# Minibinder substitutions against bacterial ribose 1,5-bisphosphokinase PhnN

Target, PhnN: MAKIIFVSGPCGCGKSTFVDAYARHLVDENKKTVYVIHGDDFHAGFVEAEDKHSFFVDGEVSDQVLWEDILKFNWDCIIATADRALQQGLDVLIDYVIENELPRVKELAAKNNAELFYIVLTASEDVIEKRIRNRGDLDMIERAKFLKRELDSMPENIGHLYDNTGKNVDEMVAEIVLDEYGCYDKSDFL

Starting binder: PAWERRMRELFERAGGEPAAFRTLFYVDEEFHRLMLEELGNESIAERESAMERMLRQLLREAQ

This is the structural model for those sequences.
């Protein structure tokens, strides 16, 4: 039975780094190829006129940033790519922010008879800000703090949060017990 | 609607600058309270989409 390991969390919490390290860990233990999806990579492939790229461009020279179009594009690509990899019998690791899309991921898991594990990374706001500053993404700091606060308080994320404040990626890989992050509907117990 | 008036206030406070406006959007507790009260419990993505649509409209109105 294939596995989907979905890692959510705000920018600056180490989602991509953890997913890459955990994928290596699984391959080293199981000797089986896995497939990694970094959800933000899908929209990074757009090639636009210089004056019209990304929603971080000053709006006076750009009118192409539609959050709902980018969100839809990335989600459609994530689901389609994961579906294809699962049909090939591969375990799939995904990093992307989940807000209200968990039902889409559950449907994907059910379609492929796959187990779903859902981890939400979080860290202190100071650590998030420091990591973002080190990458030079200064205009993303307040969004990342906002997302951290929103995601920490979501009822569906209770029991799925992993706080990595003060921890390196090797410590995270060693500490994660995947079965504690199983994702199932309470109706499955009736 | 009050949340739209609040967005216009934030845009003026930002001096019409998109980056400053986005920063004010994320830190302004009054705006998020109004969105909850007037539109229900909109998702983060829905609130961000509404903000980006309003920003584009306000930029067009300014020039």
């Amino acid at each position: 039975m294939a596995k989907i390991i979905f890692v959510s969390g705000p920018c600056g919490c180490g989602k991509s780094t953890f997913v890459d390290a955990y994928a290596r860990h699984l391959v080293d233990e199981n000797k089986k190829t896995v497939y990694v999806i970094h959800g933000d990579d899908f929209h990074a492939g757009f090639v636009e006129a210089e004056d019209k790229h990304s929603f971080f461009v000053d709006g006076e020279v750009s009118d192409q940033v539609l959050w709902e179009d980018i969100l839809k594009f990335n989600w459609d690509c994530i689901i389609a790519t994961a579906d294809r990899a699962l049909q090939q019998g591969l375990d799939v690791l995904i990093d992307y922010v989940i807000e209200n899309e968990l039902p889409r991921v559950k449907e994907l898991a059910a379609k492929n008879n796959a187990e779903l594990f859902y981890i939400v990374l979080t860290a202190s706001e100071d650590v998030i800000e420091k990591r973002i500053r080190n990458r030079g993404d200064l205009d993303m700091i307040e969004r990342a703090k906002f997302l951290k606060r929103e995601l920490d308080s979501m009822p569906e994320n209770i029991g799925h949060l992993y706080d990595n404040t003060g921890k390196n990626v090797d410590e995270m890989v060693a500490e994660i017990v995947l079965d504690e992050y199983g994702c199932y509907d309470k109706s499955d117990f009736l | 609607p009050a949340w739209e008036r609040r967005m216009r206030e934030l845009f003026e406070r930002a001096g019409g600058e998109p980056a400053a406006f986005r920063t004010l959007f994320y830190v302004d507790e009054e705006f998020h309270r109004l969105m909850l009260e007037e539109l229900g419990n909109e998702s983060i993505a829905e609130r961000e989409s509404a903000m980006e649509r309003m920003l584009r409209q306000l930029l067009r109105e300014a020039q």

All structures and outcomes here come from computational prediction, and none has been measured in an experiment.

## T to N at position 23

Binder T23, in helix 2, only grazes target E142. Substituting N is predicted to improve binding. The new side chain rests against E142, so a closer fit probably accounts for the gain. This mutant becomes the parent, the best design so far and the one on which the next substitution is made.

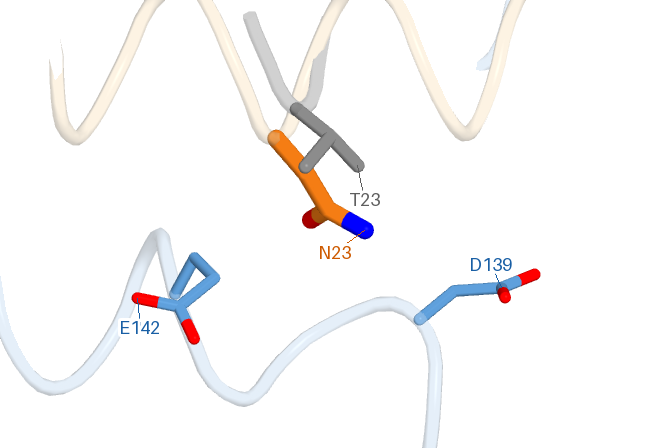
T to N at position 23, with the old side chain in gray, the new one in orange, and target D139 and E142 in blue. In every panel, a dashed line is a polar contact in that particular model; a bond that most other predictions lack is treated as absent in the text.

## Y to T at position 26

Binder Y26, also in helix 2, lies against a helical patch formed by target E142, R143 and F146, and hydrogen bonds to R143. What happens to predicted binding with T is that it drops sharply, so the parent stays. The mutant cannot be placed reliably on the target. T keeps a hydroxyl but is probably too short to cover the surface that the ring spans.

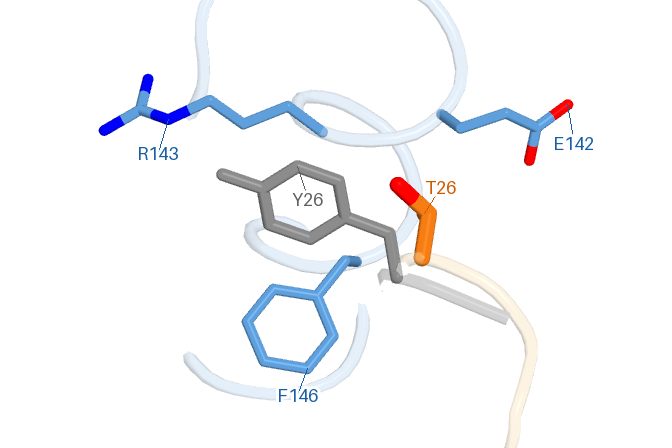
Y to T at position 26, overlaid on the parent's pose, with target E142, R143 and F146.

## Y to S at position 26 and S to E at position 43

This mutant replaces the same ring along with binder S43, a loop residue that brushes target E99 and N100. Relative to the parent, it is predicted to bind far worse and is set aside. Its position on the target is uncertain. Losing the ring may be costly, as may bringing a negative charge near target E99, but the two effects are not separated here.

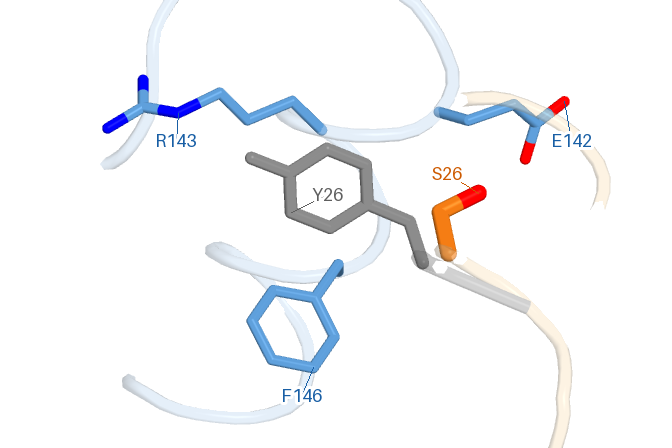
Y to S at position 26, overlaid on the parent's pose, with target E142, R143 and F146.

## S to K at position 49

Binder S49, in helix 4, sits against target E68. The takeaway for K here is that computed binding deteriorates severely, and S is retained. No dependable bound arrangement emerges. Although K beside an acidic residue looks attractive, the site may have room for only a small side chain.

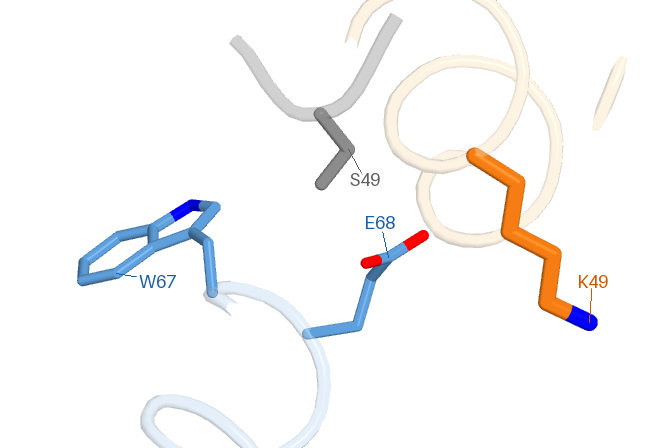
S to K at position 49, overlaid on the parent's pose, with target W67 and E68.

## R to F at position 22

Binder R22, in helix 2, leans on F56 in a target loop. Substituting F leaves a much weaker binder in the prediction, so R stays. The modelled complex is too uncertain to show why. One possibility is that flexible R can lie along the target's ring with its charged tip in water, a fit that rigid F cannot copy.

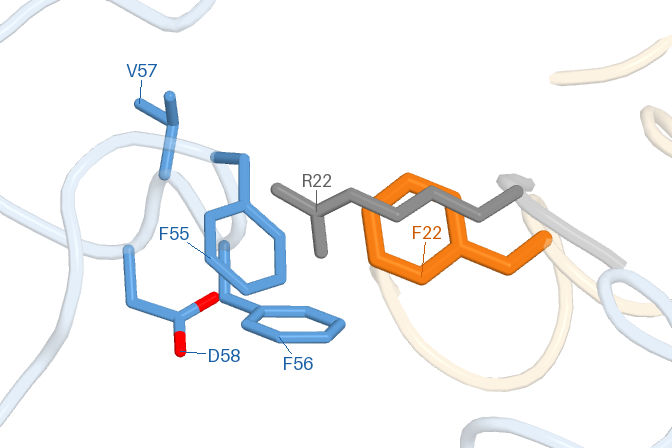
R to F at position 22, overlaid on the parent's pose, with target F55, F56, V57 and D58.

## V to A at position 27

Binder V27, in helix 2, contacts target E142. With A in its place, predicted affinity increases, and this mutant becomes the parent, carrying N23 with it. Binder A27 scarcely reaches E142, so added contact is not the explanation. A may help because it favors a helix more than branched V does, or because it removes nonpolar bulk from beside a charge.

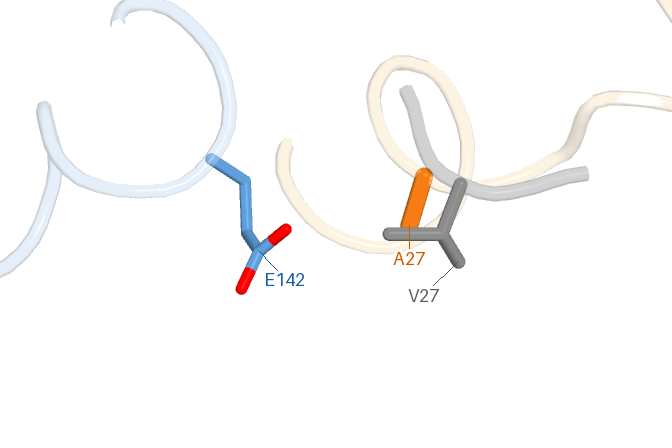
V to A at position 27, with target E142.

## A to E at position 2 and E to P at position 42

Neither binder A2, in helix 1, nor binder E42, in the loop before helix 4, makes lasting contact with the target. Together, the substitutions improve modelled binding, and both pass into the parent.

The new residues also stay off the target, but elsewhere target R149 gains a backbone hydrogen bond with binder Y26 and a salt bridge with binder E29. P may stiffen the loop and adjust how the helices sit, though neither substitution can be credited alone.

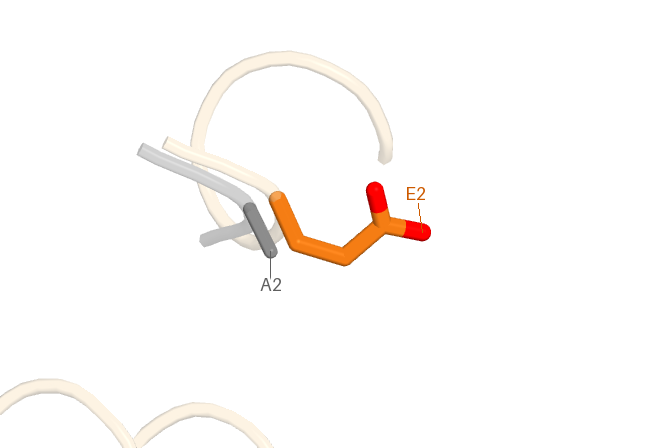
A to E at position 2, with no target residue near enough to be drawn.

## Y to D at position 26

Binder Y26 now has the backbone hydrogen bond with target R149 as well as its contacts with target E142, R143 and F146. What happens with D is that predicted binding falls steeply, and the parent keeps Y. There is no trustworthy placement for this mutant. D could in principle pair with R143, but it probably cannot replace the ring's broad surface and may be repelled by E142.

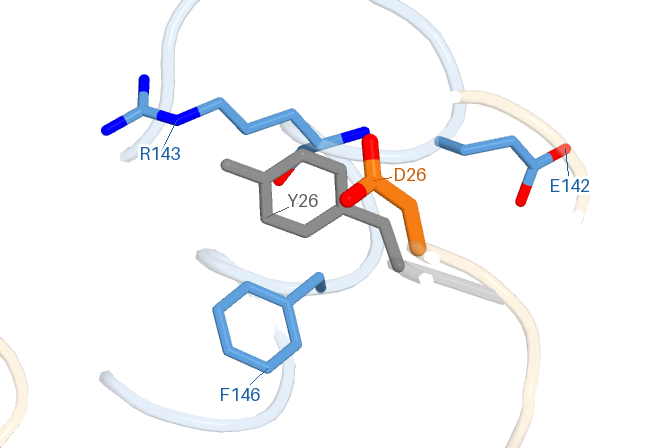
Y to D at position 26, overlaid on the parent's pose, with target E142, R143 and F146.

## R to Y at position 47

Binder R47, in helix 4, forms a salt bridge with target E150. Relative to the parent, the Y mutant is expected to bind far worse, and it is dropped.

Y47 settles against target F146, giving up the salt bridge. Binder I44 also loses contact with F146, binder E48 with target W67, and binder R53 loses its bridge to target E68. The new ring contact seems to come at the price of unsettling helix 4.

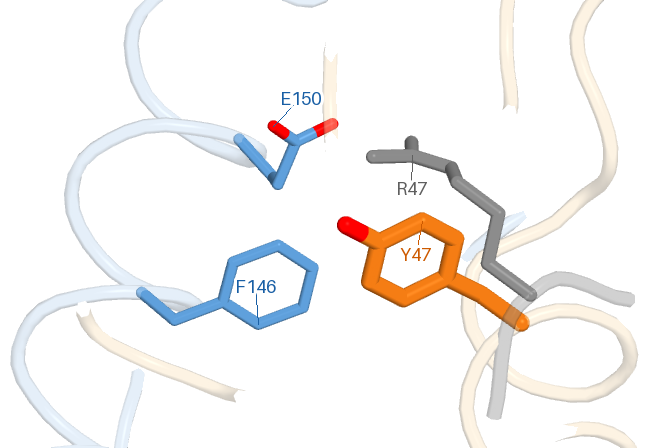
R to Y at position 47, with target F146 and E150.

## E to L at position 48 and Q to F at position 63

Binder E48, in helix 4, rests on target W67 and forms a salt bridge with target R143, while Q63, the binder's last residue, has no stable contact. The takeaway for this pair is that predicted binding deteriorates greatly, and neither is kept. How the mutant would dock is unresolved. L cannot pair with R143, which is a plausible cause, but F at the terminus may contribute.

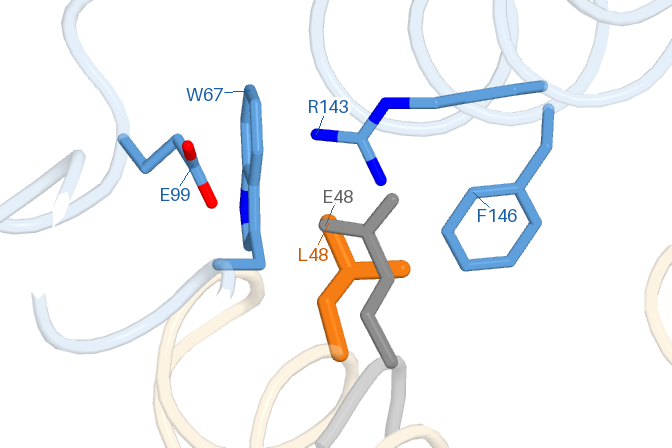
E to L at position 48, with target W67, E99, R143 and F146.

## R to E at position 56

Binder R56, further along helix 4, makes a salt bridge with D63 in a target loop. Reversing its charge leaves a binder predicted to be about as good, and the parent is unchanged. Binder E56 has no persistent target contact, suggesting that the original bridge adds little, perhaps because water competes for both charges.

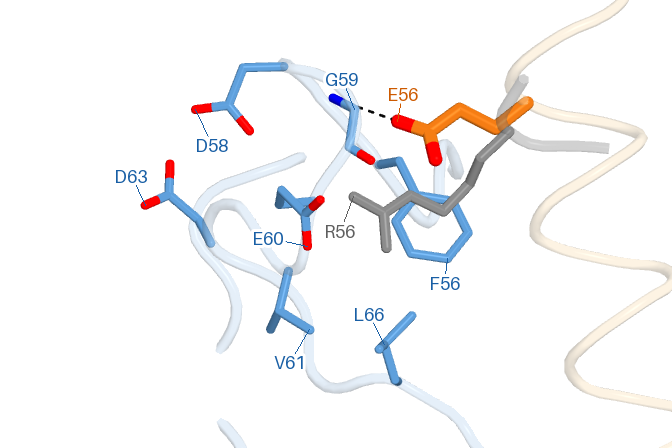
R to E at position 56, with target F56, D63 and nearby loop residues.

## Y to G at position 26 and R to H at position 47

These substitutions replace the binder's ring on target E142, R143 and F146 and its salt-bridge partner for target E150. The mutant's computed affinity decreases sharply, so the parent stands. No binding mode is predicted with confidence. G has no side chain and tends to destabilize helices, while H is shorter than R and mostly uncharged. Both may hurt, but their shares are unknown.

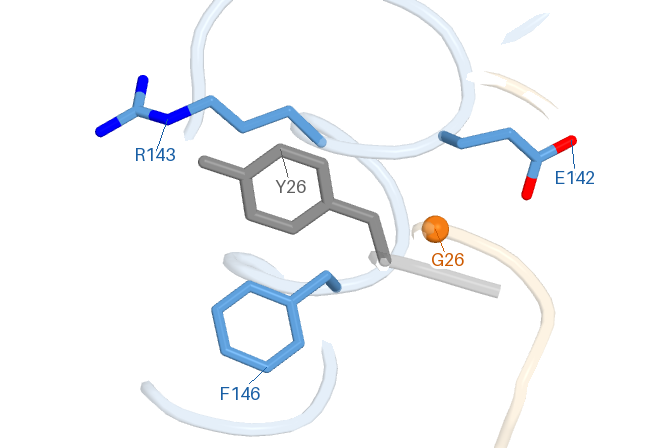
Y to G at position 26, overlaid on the parent's pose, with target E142, R143 and F146.

## R to M at position 53

Binder R53, in helix 4, forms a salt bridge with target E68. Substituting M has essentially no effect on predicted binding, and the parent keeps R. M53 lies against target L66 instead. This nonpolar contact may offset the lost bridge, or the bridge may matter little.

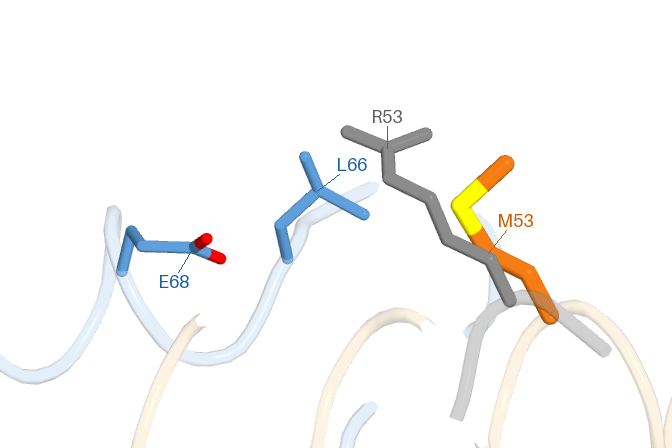
R to M at position 53, with target L66 and E68.

## E to R at position 48 and R to K at position 53

In the parent, binder E48 touches target W67 and pairs with target R143, and binder R53 pairs with target E68. What happens with both substituted is that modelled binding goes down a long way, and the mutant is not carried forward.

R48 still touches W67 but now pairs with target E99, and K53 finds no steady partner. Binder Y26 and E29 lose their bonds to target R149, and binder I44 loses its backbone hydrogen bond with E99. Since position 53 tolerates M, the charge reversal at 48 is the likelier cause, though it is not tested alone.

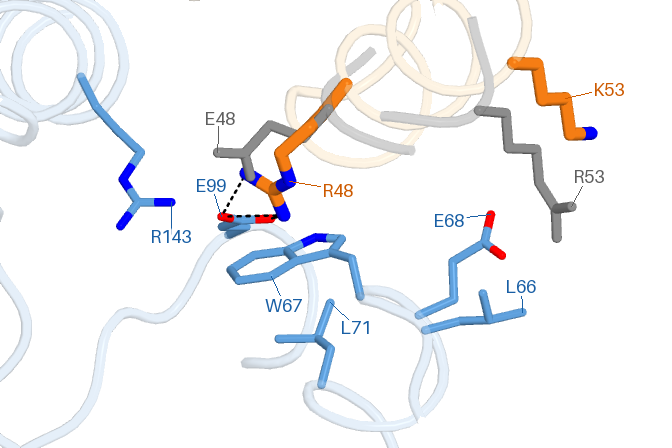
E to R at position 48 and R to K at position 53, with target residues including W67, E68, E99 and R143.

## N to Y at position 23 and S to N at position 43

Binder N23 rests against target E142, and binder S43 lightly touches target E99 and N100. Relative to the parent, this mutant is predicted to bind far worse, and neither substitution is kept.

The binder shifts on the target, with Y23 still on E142. N43 contacts target L71 and E99 and hydrogen bonds to target N100 and E101. Binder N41, I44 and R47 gain interactions with target N100, R143 and E99, respectively. However, binder Y26 and E29 lose their bonds to target R149, and I44 leaves target E150. The new contacts apparently do not make up for the original seating, and either substitution could drive the shift.

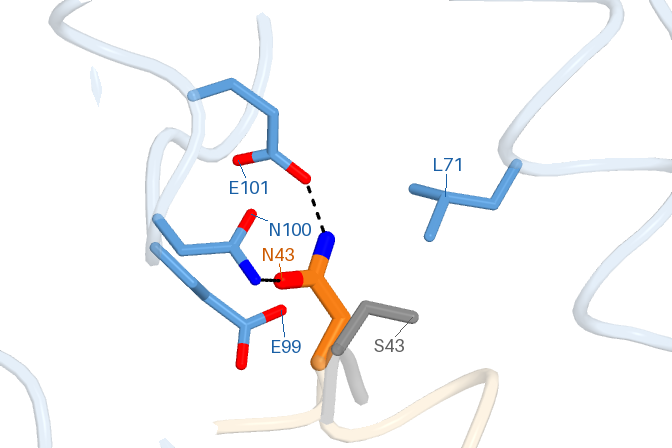
S to N at position 43, with the parent overlaid on the mutant's pose, beside target L71, E99, N100 and E101.

## The best design and what the predictions favor

The best design carries A to E at position 2, T to N at position 23, V to A at position 27 and E to P at position 42. It is predicted to bind far better than the starting binder, with a confidently modelled interface.

Final binder: PEWERRMRELFERAGGEPAAFRNLFYADEEFHRLMLEELGNPSIAERESAMERMLRQLLREAQ

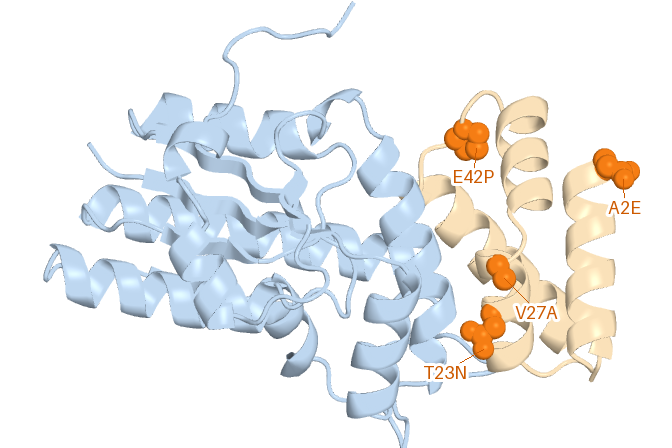
The final complex, with the target in pale blue, the binder in pale orange and side chains that differ from the start as orange spheres.

The predictions favor Y at binder position 26, covering target E142, R143 and F146, with N at 23 and a small A at 27 beside it. They also favor R at 47 for target E150, a small S at 49 hydrogen bonding to target E68, and probably E at 48 for target R143.

In the final model, binder I44 nestles among target E99, F146, L147, E150 and M154, and both I44 and binder A45 make backbone hydrogen bonds with E99. Binder H32 touches F146, and binder E29 pairs with target R149. These four positions are not varied, so their preferences are untested. Binder E2 and P42 are supported only as a pair, while positions 53 and 56 each tolerate losing a salt bridge.

The predictions argue against small residues at binder position 26, F at 22, Y at 47 and K at 49. They also disfavor the combinations that remove the negative charge at 48 or that gain contacts near target E99 while giving up those with target R149.